The starting design is a 120-residue nanobody that lays its CDR3 loop between a helix and a strand of its target, a Regulator of ribonuclease activity B domain-containing protein from Burkholderiales.

Target sequence: MRKIIVAMAVLFLSTAYADRDALVIQALIANGSDTSKVHEIDFFLDFENLTQANVVAESMESQGFSVKVFENEDQTATIEAKKSLIPTLDNIHRISSYLDKLTTKHGGSYDGWGTEIVE

Starting nanobody: QVQLVESGGGLVQAGGSLRLSCAASGSDKTMAEMGWYRQAPGKQREVVATSTSGGTINYADSVKGRFTISRDNDKNTVDLQMNNLKPEDTADYYCRARLNLDFGGVIFYWGQGTQVTVSS

Here is the predicted structure of the unmutated complex.
């Protein structure tokens, strides 16, 4: 019962590089998370300044994220945005694509996502 | 399989000191951040102190000057020296660790908590 080796290679290369989200999901499973359950997922964005961060934060709040904005000592800024969802590859890819587009439009970078283990 | 184990809690009178310790086991990677959070009865969990692996430290205003965080990156441990304790410091104290994955993801871990009670 033990090993669920979900080696479902999407043969066409969703590619190992393009599938950072798949790698995070695999790491969650390896660390004991049940990825069929809802997780409260944090998404991390970095910005050169607080003004950029606040513009993006407003957009993300309008899309249902719970957003916290932090200004760093060097006056860069970080967003930690939360959303509860089941971390399937499709669900995460949809958000990653949205965040990549949003930061391309307004500056900043989408740095990835994380969550607590849900058993 | 990362587990965080806290220790060092207990009962102490106001003005006293305690040292909390937390060790993260089950990973050969240095945690990107380790820190201490606390939750008093009926209140939300709040940050007390955090330390990044690069040495950036932050404290809540209510503990500055009284608490000192320190960490050992090689052992994945973080300690909180708590001096001049006050009754309002009474809470369950939780260790938290952030693991950054090589490919950009993050996993957060919490300990089970250790109780600190400060009597007046």
């Amino acid at each position: 019962m033990r090993k669920i080796i979900v080696a479902m290679a999407v043969l066409f290369l969703s590619t190992a590089y393009a599938d950072r989200d798949a790698l995070v999901i695999q790491a969650l499973i390896a660390n004991g998370s049940d990825t069929s359950k809802v997780h409260e997922i944090d998404f991390f964005l970095d910005f050169e300044n607080l003004t950029q961060a606040n513009v993006v934060a407003e957009s993300m709040e309008s899309q249902g994220f719970s957003v916290k904005v932090f200004e760093n000592e060097d006056q860069t800024a970080t967003i930690e945005a939360k959303k509860s969802l089941i971390p399937t590859l499709d669900n995460i890819h949809r958000i990653s694509s949205y965040l990549d587009k949003l930061t391309t439009k307004h500056g900043g970078s989408y740095d990835g996502w994380g969550t607590e283990i849900v058993e | 399989q990362v587990q965080l184990v806290e220790s060092g809690g207990g009962l102490v009178q106001a003005g006293g000191s305690l040292r909390l310790s937390c060790a993260a086991s089950g990973s050969d990677k240095t945690m990107a951040e380790m820190g201490w959070y606390r939750q008093a009865p009926g209140k939300q969990r709040e940050v007390v102190a955090t330390s990044t692996s690069g040495g950036t430290i932050n404290y809540a205003d209510s503990v500055k000057g009284r608490f000192t965080i320190s960490r050992d990156n090689d052992k994945n441990t973080v300690d909180l020296q708590m001096n001049n304790l006050k009754p309002e410091d009474t809470a369950d104290y939780y260790c938290r660790a952030r693991l950054n994955l090589d490919f950009g993801g993050v996993i957060f871990y919490w300990g089970q908590g250790t109780q600190v009670t400060v009597s007046s």

Every structure and every effect described here comes from computation, and none is measured. Numbering runs sequentially along each chain and follows no antibody scheme.

The binder's V106 and F108 pair with the target strand at W113 and T115 through backbone hydrogen bonds. Its L101, F103 and I107 cover a mostly hydrophobic face of the target helix, formed by L23, V24, A27, L28 and N31. Binder Y109 hydrogen bonds to target N31, and binder W110 to target E116. Each mutant is made from, and compared with, the best design so far, the incumbent.

## Valine at 103

Up, down or flat: how does F103V affect predicted binding? Flat. The phenylalanine lies against target L23, V24 and A27, whereas valine reaches only L23, and binder Y109 picks up a contact with target I117. The ring's wider coverage appears dispensable, but the starting design remains the incumbent.

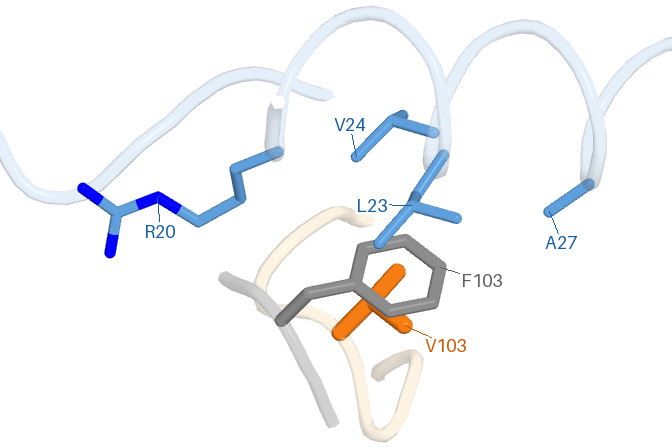
F103V is shown with the old side chain gray, the new one orange, and target R20, L23, V24 and A27 blue. Each close-up shows one of several predicted models, with close polar atoms joined by dashes; the description keeps to bonds found in a majority of the models.

## Serine at 106, phenylalanine at 109

What happens to binding in V106S/Y109F? It is predicted to rise, and this mutant becomes the incumbent. Serine keeps the backbone bonds but gives up valine's contact with target F44, while binder F108 loses target D42 and F44. At 109, removing the hydroxyl trades a hydrogen bond to target N31 for packing against N31 and I117. This mutant alone cannot tell us which substitution helps.

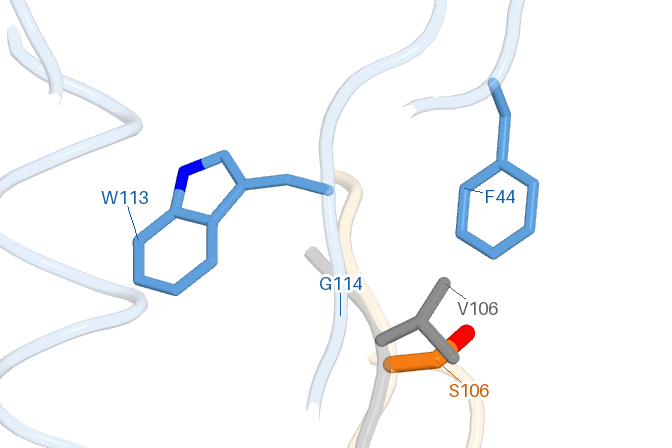
V106S is shown beside target F44, W113 and G114.

## Tryptophan at 108

Would you expect F108W to keep, gain or lose binding? The prediction is a gain, and W108 is carried forward. Phenylalanine rests along target G114, T115 and E116. Tryptophan keeps those contacts, extends to target D42 and F44, and adds a backbone hydrogen bond with I117. The larger ring probably helps by covering more of the sheet.

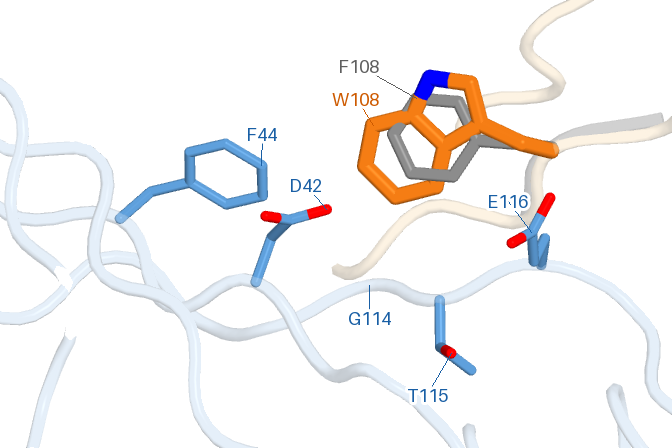
F108W is shown with target D42, F44, G114, T115 and E116.

## Methionine at 109

Does F109M send predicted binding up, down or nowhere? Far down. The incumbent's ring sits against target N31 and I117, but the mutant cannot be placed reliably, so its contacts are unknown. A flexible chain may be a poor substitute for a flat, rigid surface.

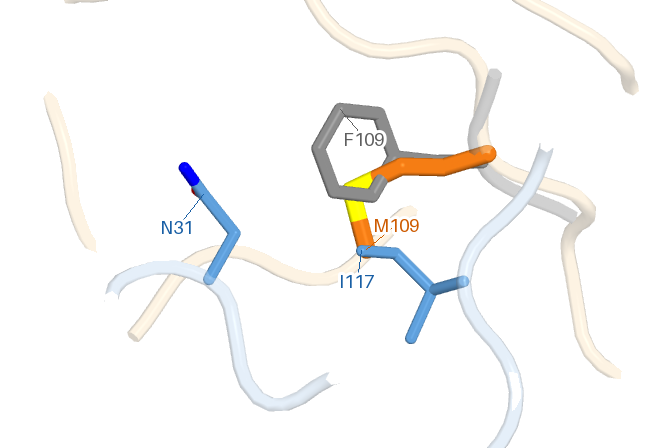
F109M is laid onto the earlier design's pose beside target N31 and I117.

## Leucine at 109

What becomes of binding with F109L? It is expected to fall sharply. Once more the ring that meets target N31 and I117 is removed, and no dependable pose emerges. Since leucine and methionine are both hydrophobic, that property alone seems insufficient here, and F109 stays.

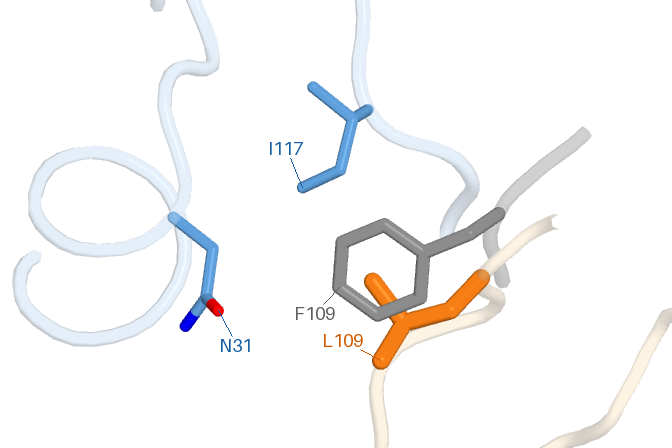
F109L is shown near target N31 and I117.

## Tyrosine at 101, leucine at 105

Can you tell me whether L101Y/G105L keeps, gains or loses binding? A large loss is predicted. In the incumbent, L101 leans on target V24 and A27, while G105 only grazes target V24 and W113. The mutant has no trustworthy pose. Both substitutions add bulk, so crowding is plausible, but neither can be singled out.

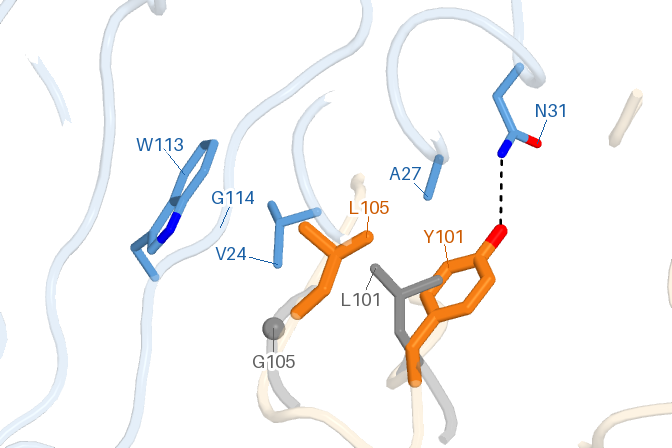
L101Y/G105L is shown with target V24, A27, N31, W113 and G114.

## Alanine at 106

Up, down or flat for S106A? Predicted binding goes up, and A106 joins W108 and F109 in the incumbent. Both residues make the same backbone bonds to target W113 and T115, so the contacts do not explain the gain. One possibility is that alanine avoids the cost of partly burying a hydroxyl that has no partner.

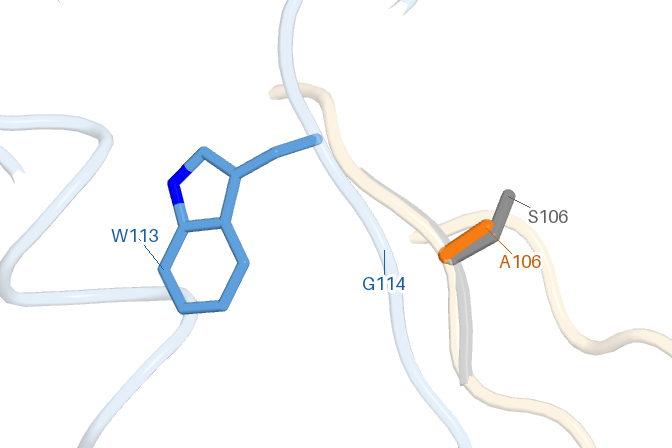
S106A is shown beside target W113 and G114.

## Valine at 103 in a new setting

What does F103V do to binding now? It is expected to stay put. Phenylalanine touches target L23 and V24, and valine touches R20 and L23 instead. The incumbent keeps F103, although two backgrounds now suggest that a smaller hydrophobic residue serves about as well.

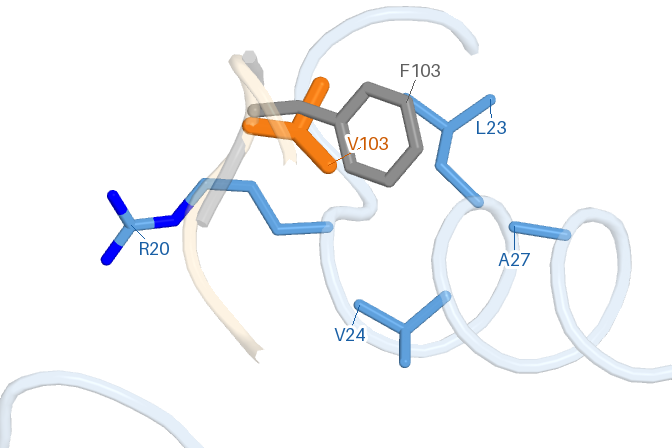
F103V is shown with target R20, L23, V24 and A27.

## Serine at 56

Should T56S keep, gain or lose binding? The prediction is that it keeps it. This CDR2 position makes no lasting contact with the target as either residue, so removing a methyl group plausibly matters little. The incumbent is unchanged.

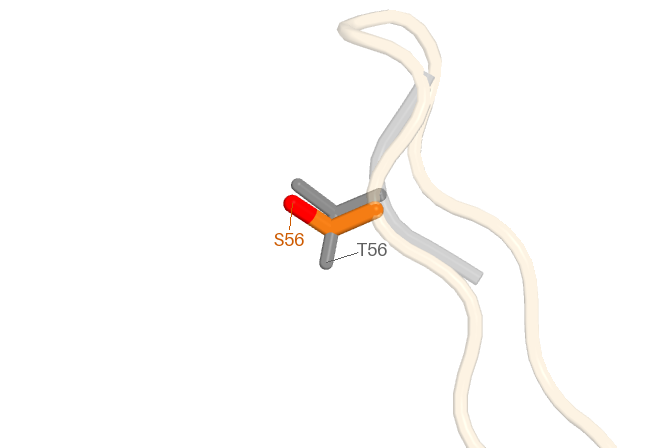
T56S is shown with no target residue close enough to draw.

## Alanine at 99

Is predicted binding up, down or flat with L99A? Down, so L99 stays. Neither side chain touches the target consistently, which leaves the loss unexplained by contacts. Leucine may support the shape of CDR3 from within the binder.

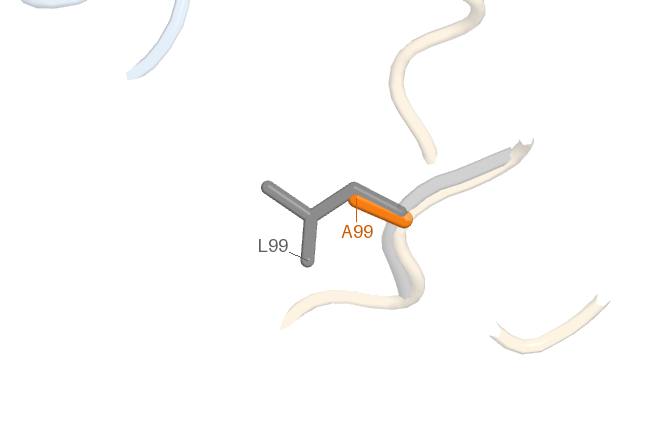
L99A is shown without target residues, none being near enough.

## Tyrosine at 109

What happens to binding with F109Y? It is predicted to drop steeply. Tyrosine still meets target I117, but replaces packing on N31 with a hydrogen bond. Meanwhile, the backbone of binder V2 loses its hydrogen bond to target N31, and binder R96 loses its salt bridge to target E116.

The hydroxyl seems to buy its bond at the expense of the wider fit. This reversal also suggests that Y109F contributes to the gain of V106S/Y109F, though the background differs.

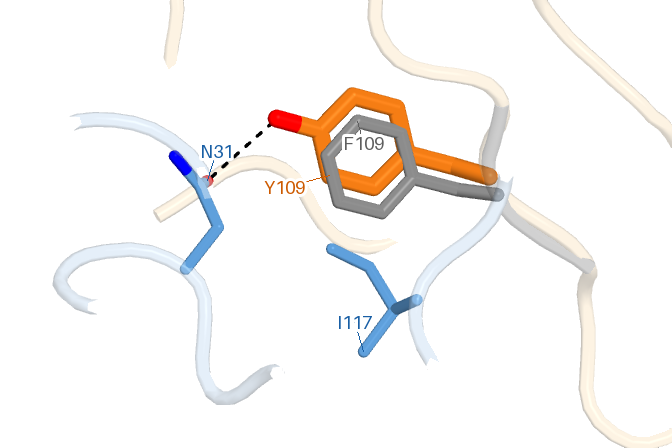
F109Y is shown beside target N31 and I117.

## Proline at 106

Do you expect A106P to keep, gain or lose binding? A loss is predicted. Proline reaches target F44 and keeps the backbone bond to T115, but it has no amide hydrogen, and the bond to W113 disappears. Binder G105 bonds to W113 instead, and F103 gains target A27.

These additions apparently fail to compensate, as binder W108 also loses target F44 and G114, and V2 its bond to target N31. Alanine stays.

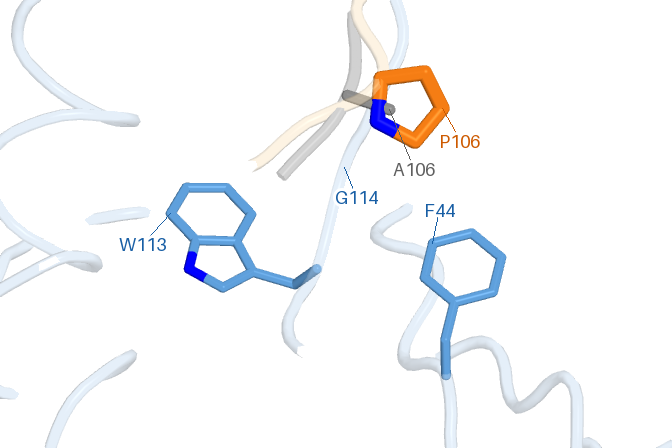
A106P is shown with target F44, W113 and G114.

## Phenylalanine at 107

Up, down or flat: where does I107F take predicted binding? Far down. Isoleucine fits among target A27, L28 and I117, and phenylalanine touches these plus V24, N31 and T115. Binder Q1 gains a hydrogen bond to target E119, while V2 loses its bond to target N31. More contact need not mean a better fit, and the ring may be too bulky for the space between helix and strand.

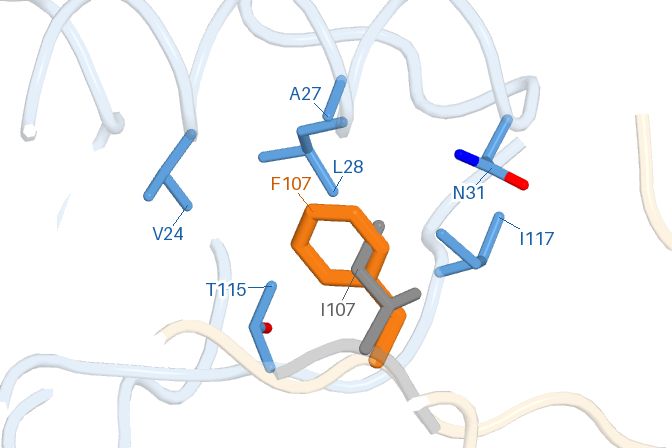
I107F is shown among target V24, A27, L28, N31, T115 and I117.

## Proline at 30, aspartate at 33

How does binding respond to T30P/E33D? It is expected to hold level, and the incumbent stands. Neither CDR1 position steadily engages the target before or after. Binder W110 stops packing against target E116, with no evident net cost.

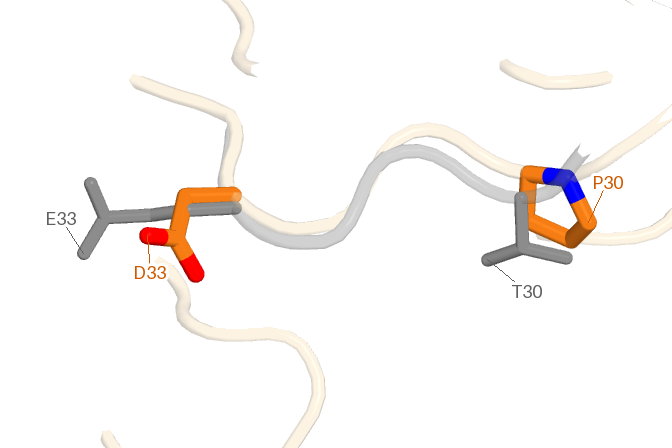
T30P/E33D is shown with no target residue within drawing distance.

## Histidine at 106 and 109

Will A106H/F109H keep, gain or lose binding? It is predicted to lose. H106 retains the backbone bonds and adds packing on target F44, W113 and G114, but H109 only brushes target N31 and leaves I117.

Binder I107 gains contact with target N31, and W108 a hydrogen bond to target D42. However, W108 loses target F44 and G114, and V2 loses its bond to N31. Poorer packing at 109 and displacement of W108 by H106 are both possible causes.

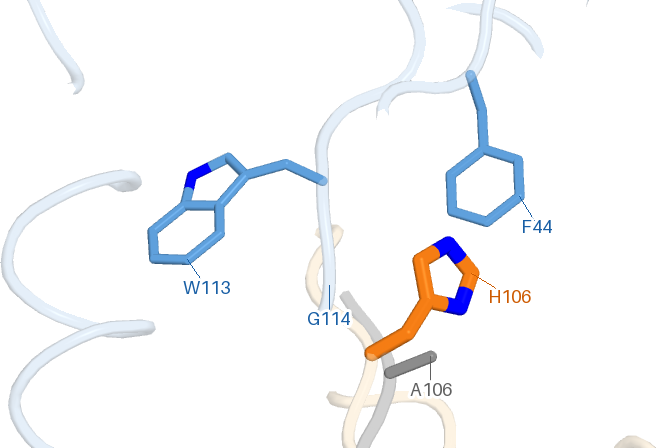
A106H is shown beside target F44, W113 and G114.

## Threonine at 107

Is I107T up, down or flat in predicted binding? Down by a wide margin. Isoleucine nestles against target A27, L28 and I117, whereas the mutant finds no convincing placement. Threonine is similarly branched but smaller and polar, which probably suits these hydrophobic neighbours poorly.

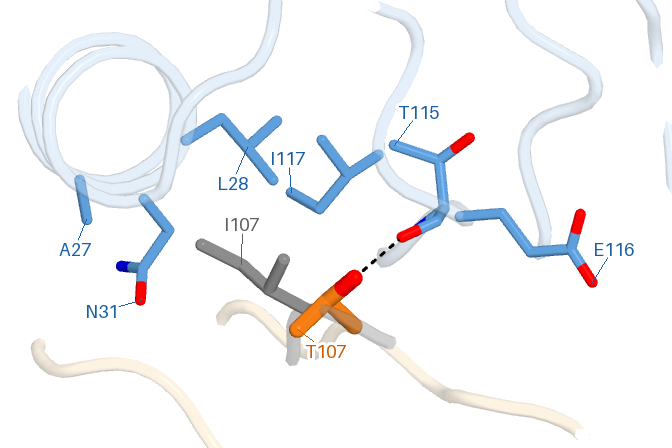
I107T is shown with target A27, L28, N31, T115, E116 and I117.

## Arginine at 107

And what happens to binding with I107R? It is expected to fall heavily, and the pose is too uncertain to read. Arginine would bring a long, charged side chain to where isoleucine meets target A27, L28 and I117. The three substitutions together suggest that both size and hydrophobicity matter, and I107 stays.

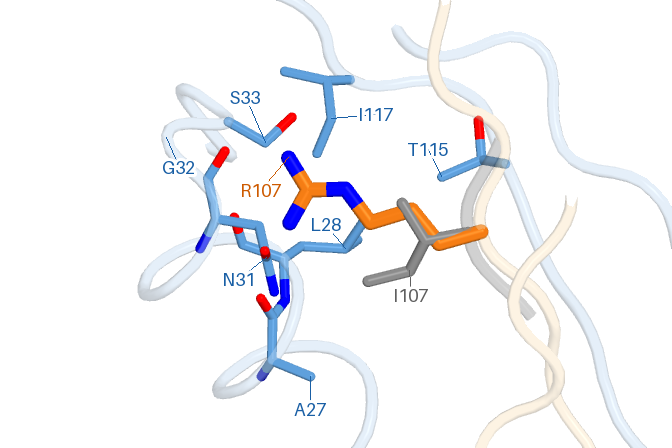
I107R is laid onto the earlier design's pose near target A27, L28, N31, T115 and I117.

## Threonine at 28, serine at 106

Would you say D28T/A106S keeps, gains or loses binding? The computed result is a loss. Binder position 28 has no stable target contact either way, and serine preserves the backbone bonds to target W113 and T115, so the contacts offer no explanation. The earlier preference for alanine over serine points to A106S, though D28T may contribute.

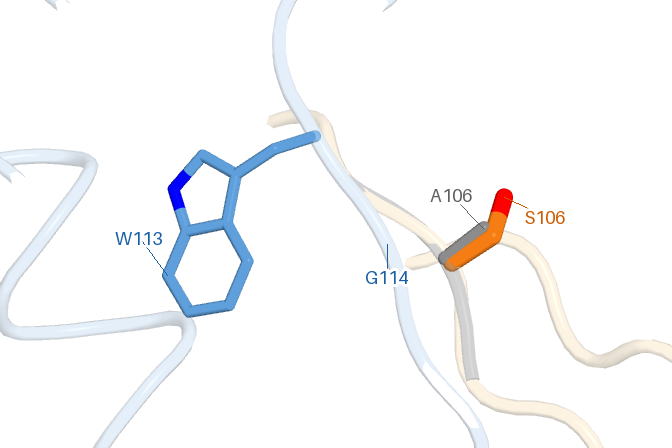
A106S is shown beside target W113 and G114.

## Valine at 105

Up, down or flat: what does G105V do to predicted binding? It goes far down. Glycine just skims target V24 and W113, and with valine no reliable pose is found. The loop may need glycine's small size or its unusual backbone freedom, either of which would also fit the result for L101Y/G105L.

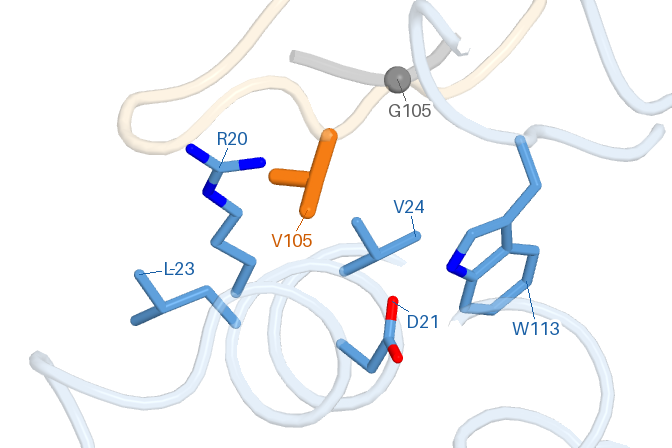
G105V is shown with target R20, D21, L23, V24 and W113.

## The resulting design

The best design carries V106A/F108W/Y109F. It is predicted to bind far better than the starting nanobody, with moderate confidence in the modelled interface.

Final sequence: QVQLVESGGGLVQAGGSLRLSCAASGSDKTMAEMGWYRQAPGKQREVVATSTSGGTINYADSVKGRFTISRDNDKNTVDLQMNNLKPEDTADYYCRARLNLDFGGAIWFWGQGTQVTVSS

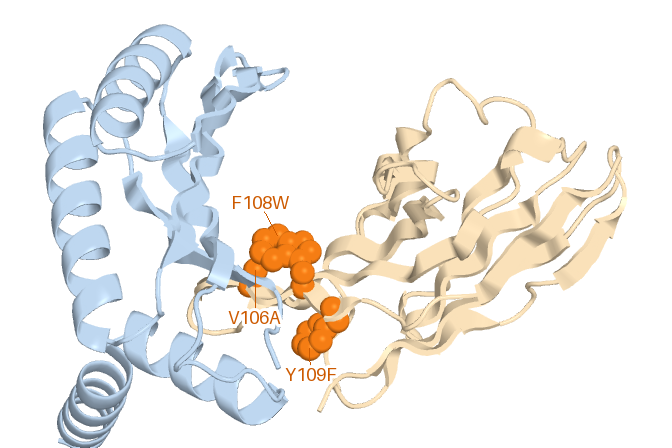
The whole final complex is shown with the target pale blue, the binder pale orange, and the side chains of V106A/F108W/Y109F as orange spheres.

## What this target wants from a binder

The predictions favor a CDR3 whose residues 106 to 109 carry the interface, pairing with the target backbone at W113 and T115 while presenting well-fitted side chains. Among the residues tried, they prefer small, nonpolar alanine at 106 and isoleucine at 107, against target A27, L28 and I117. They favor a broad tryptophan at 108, over target F44 and G114 to E116, and phenylalanine at 109, against target N31 and I117.

Around this core, binder L101 and F103 cover the helix, with valine tolerated at 103. Binder Q1 and V2 meet target N31, while R96 and W110 engage target E116. The predictions also favor keeping G105 and L99, despite their having little or no target contact, and show no gain from the CDR1 and CDR2 mutants tried.

They argue against bulk at 105, proline or serine at 106, a polar, charged or aromatic residue at 107, and either removing the ring at 109 or adding a hydroxyl to it. An extra contact is not enough to improve predicted binding here, especially when it disturbs the surrounding fit.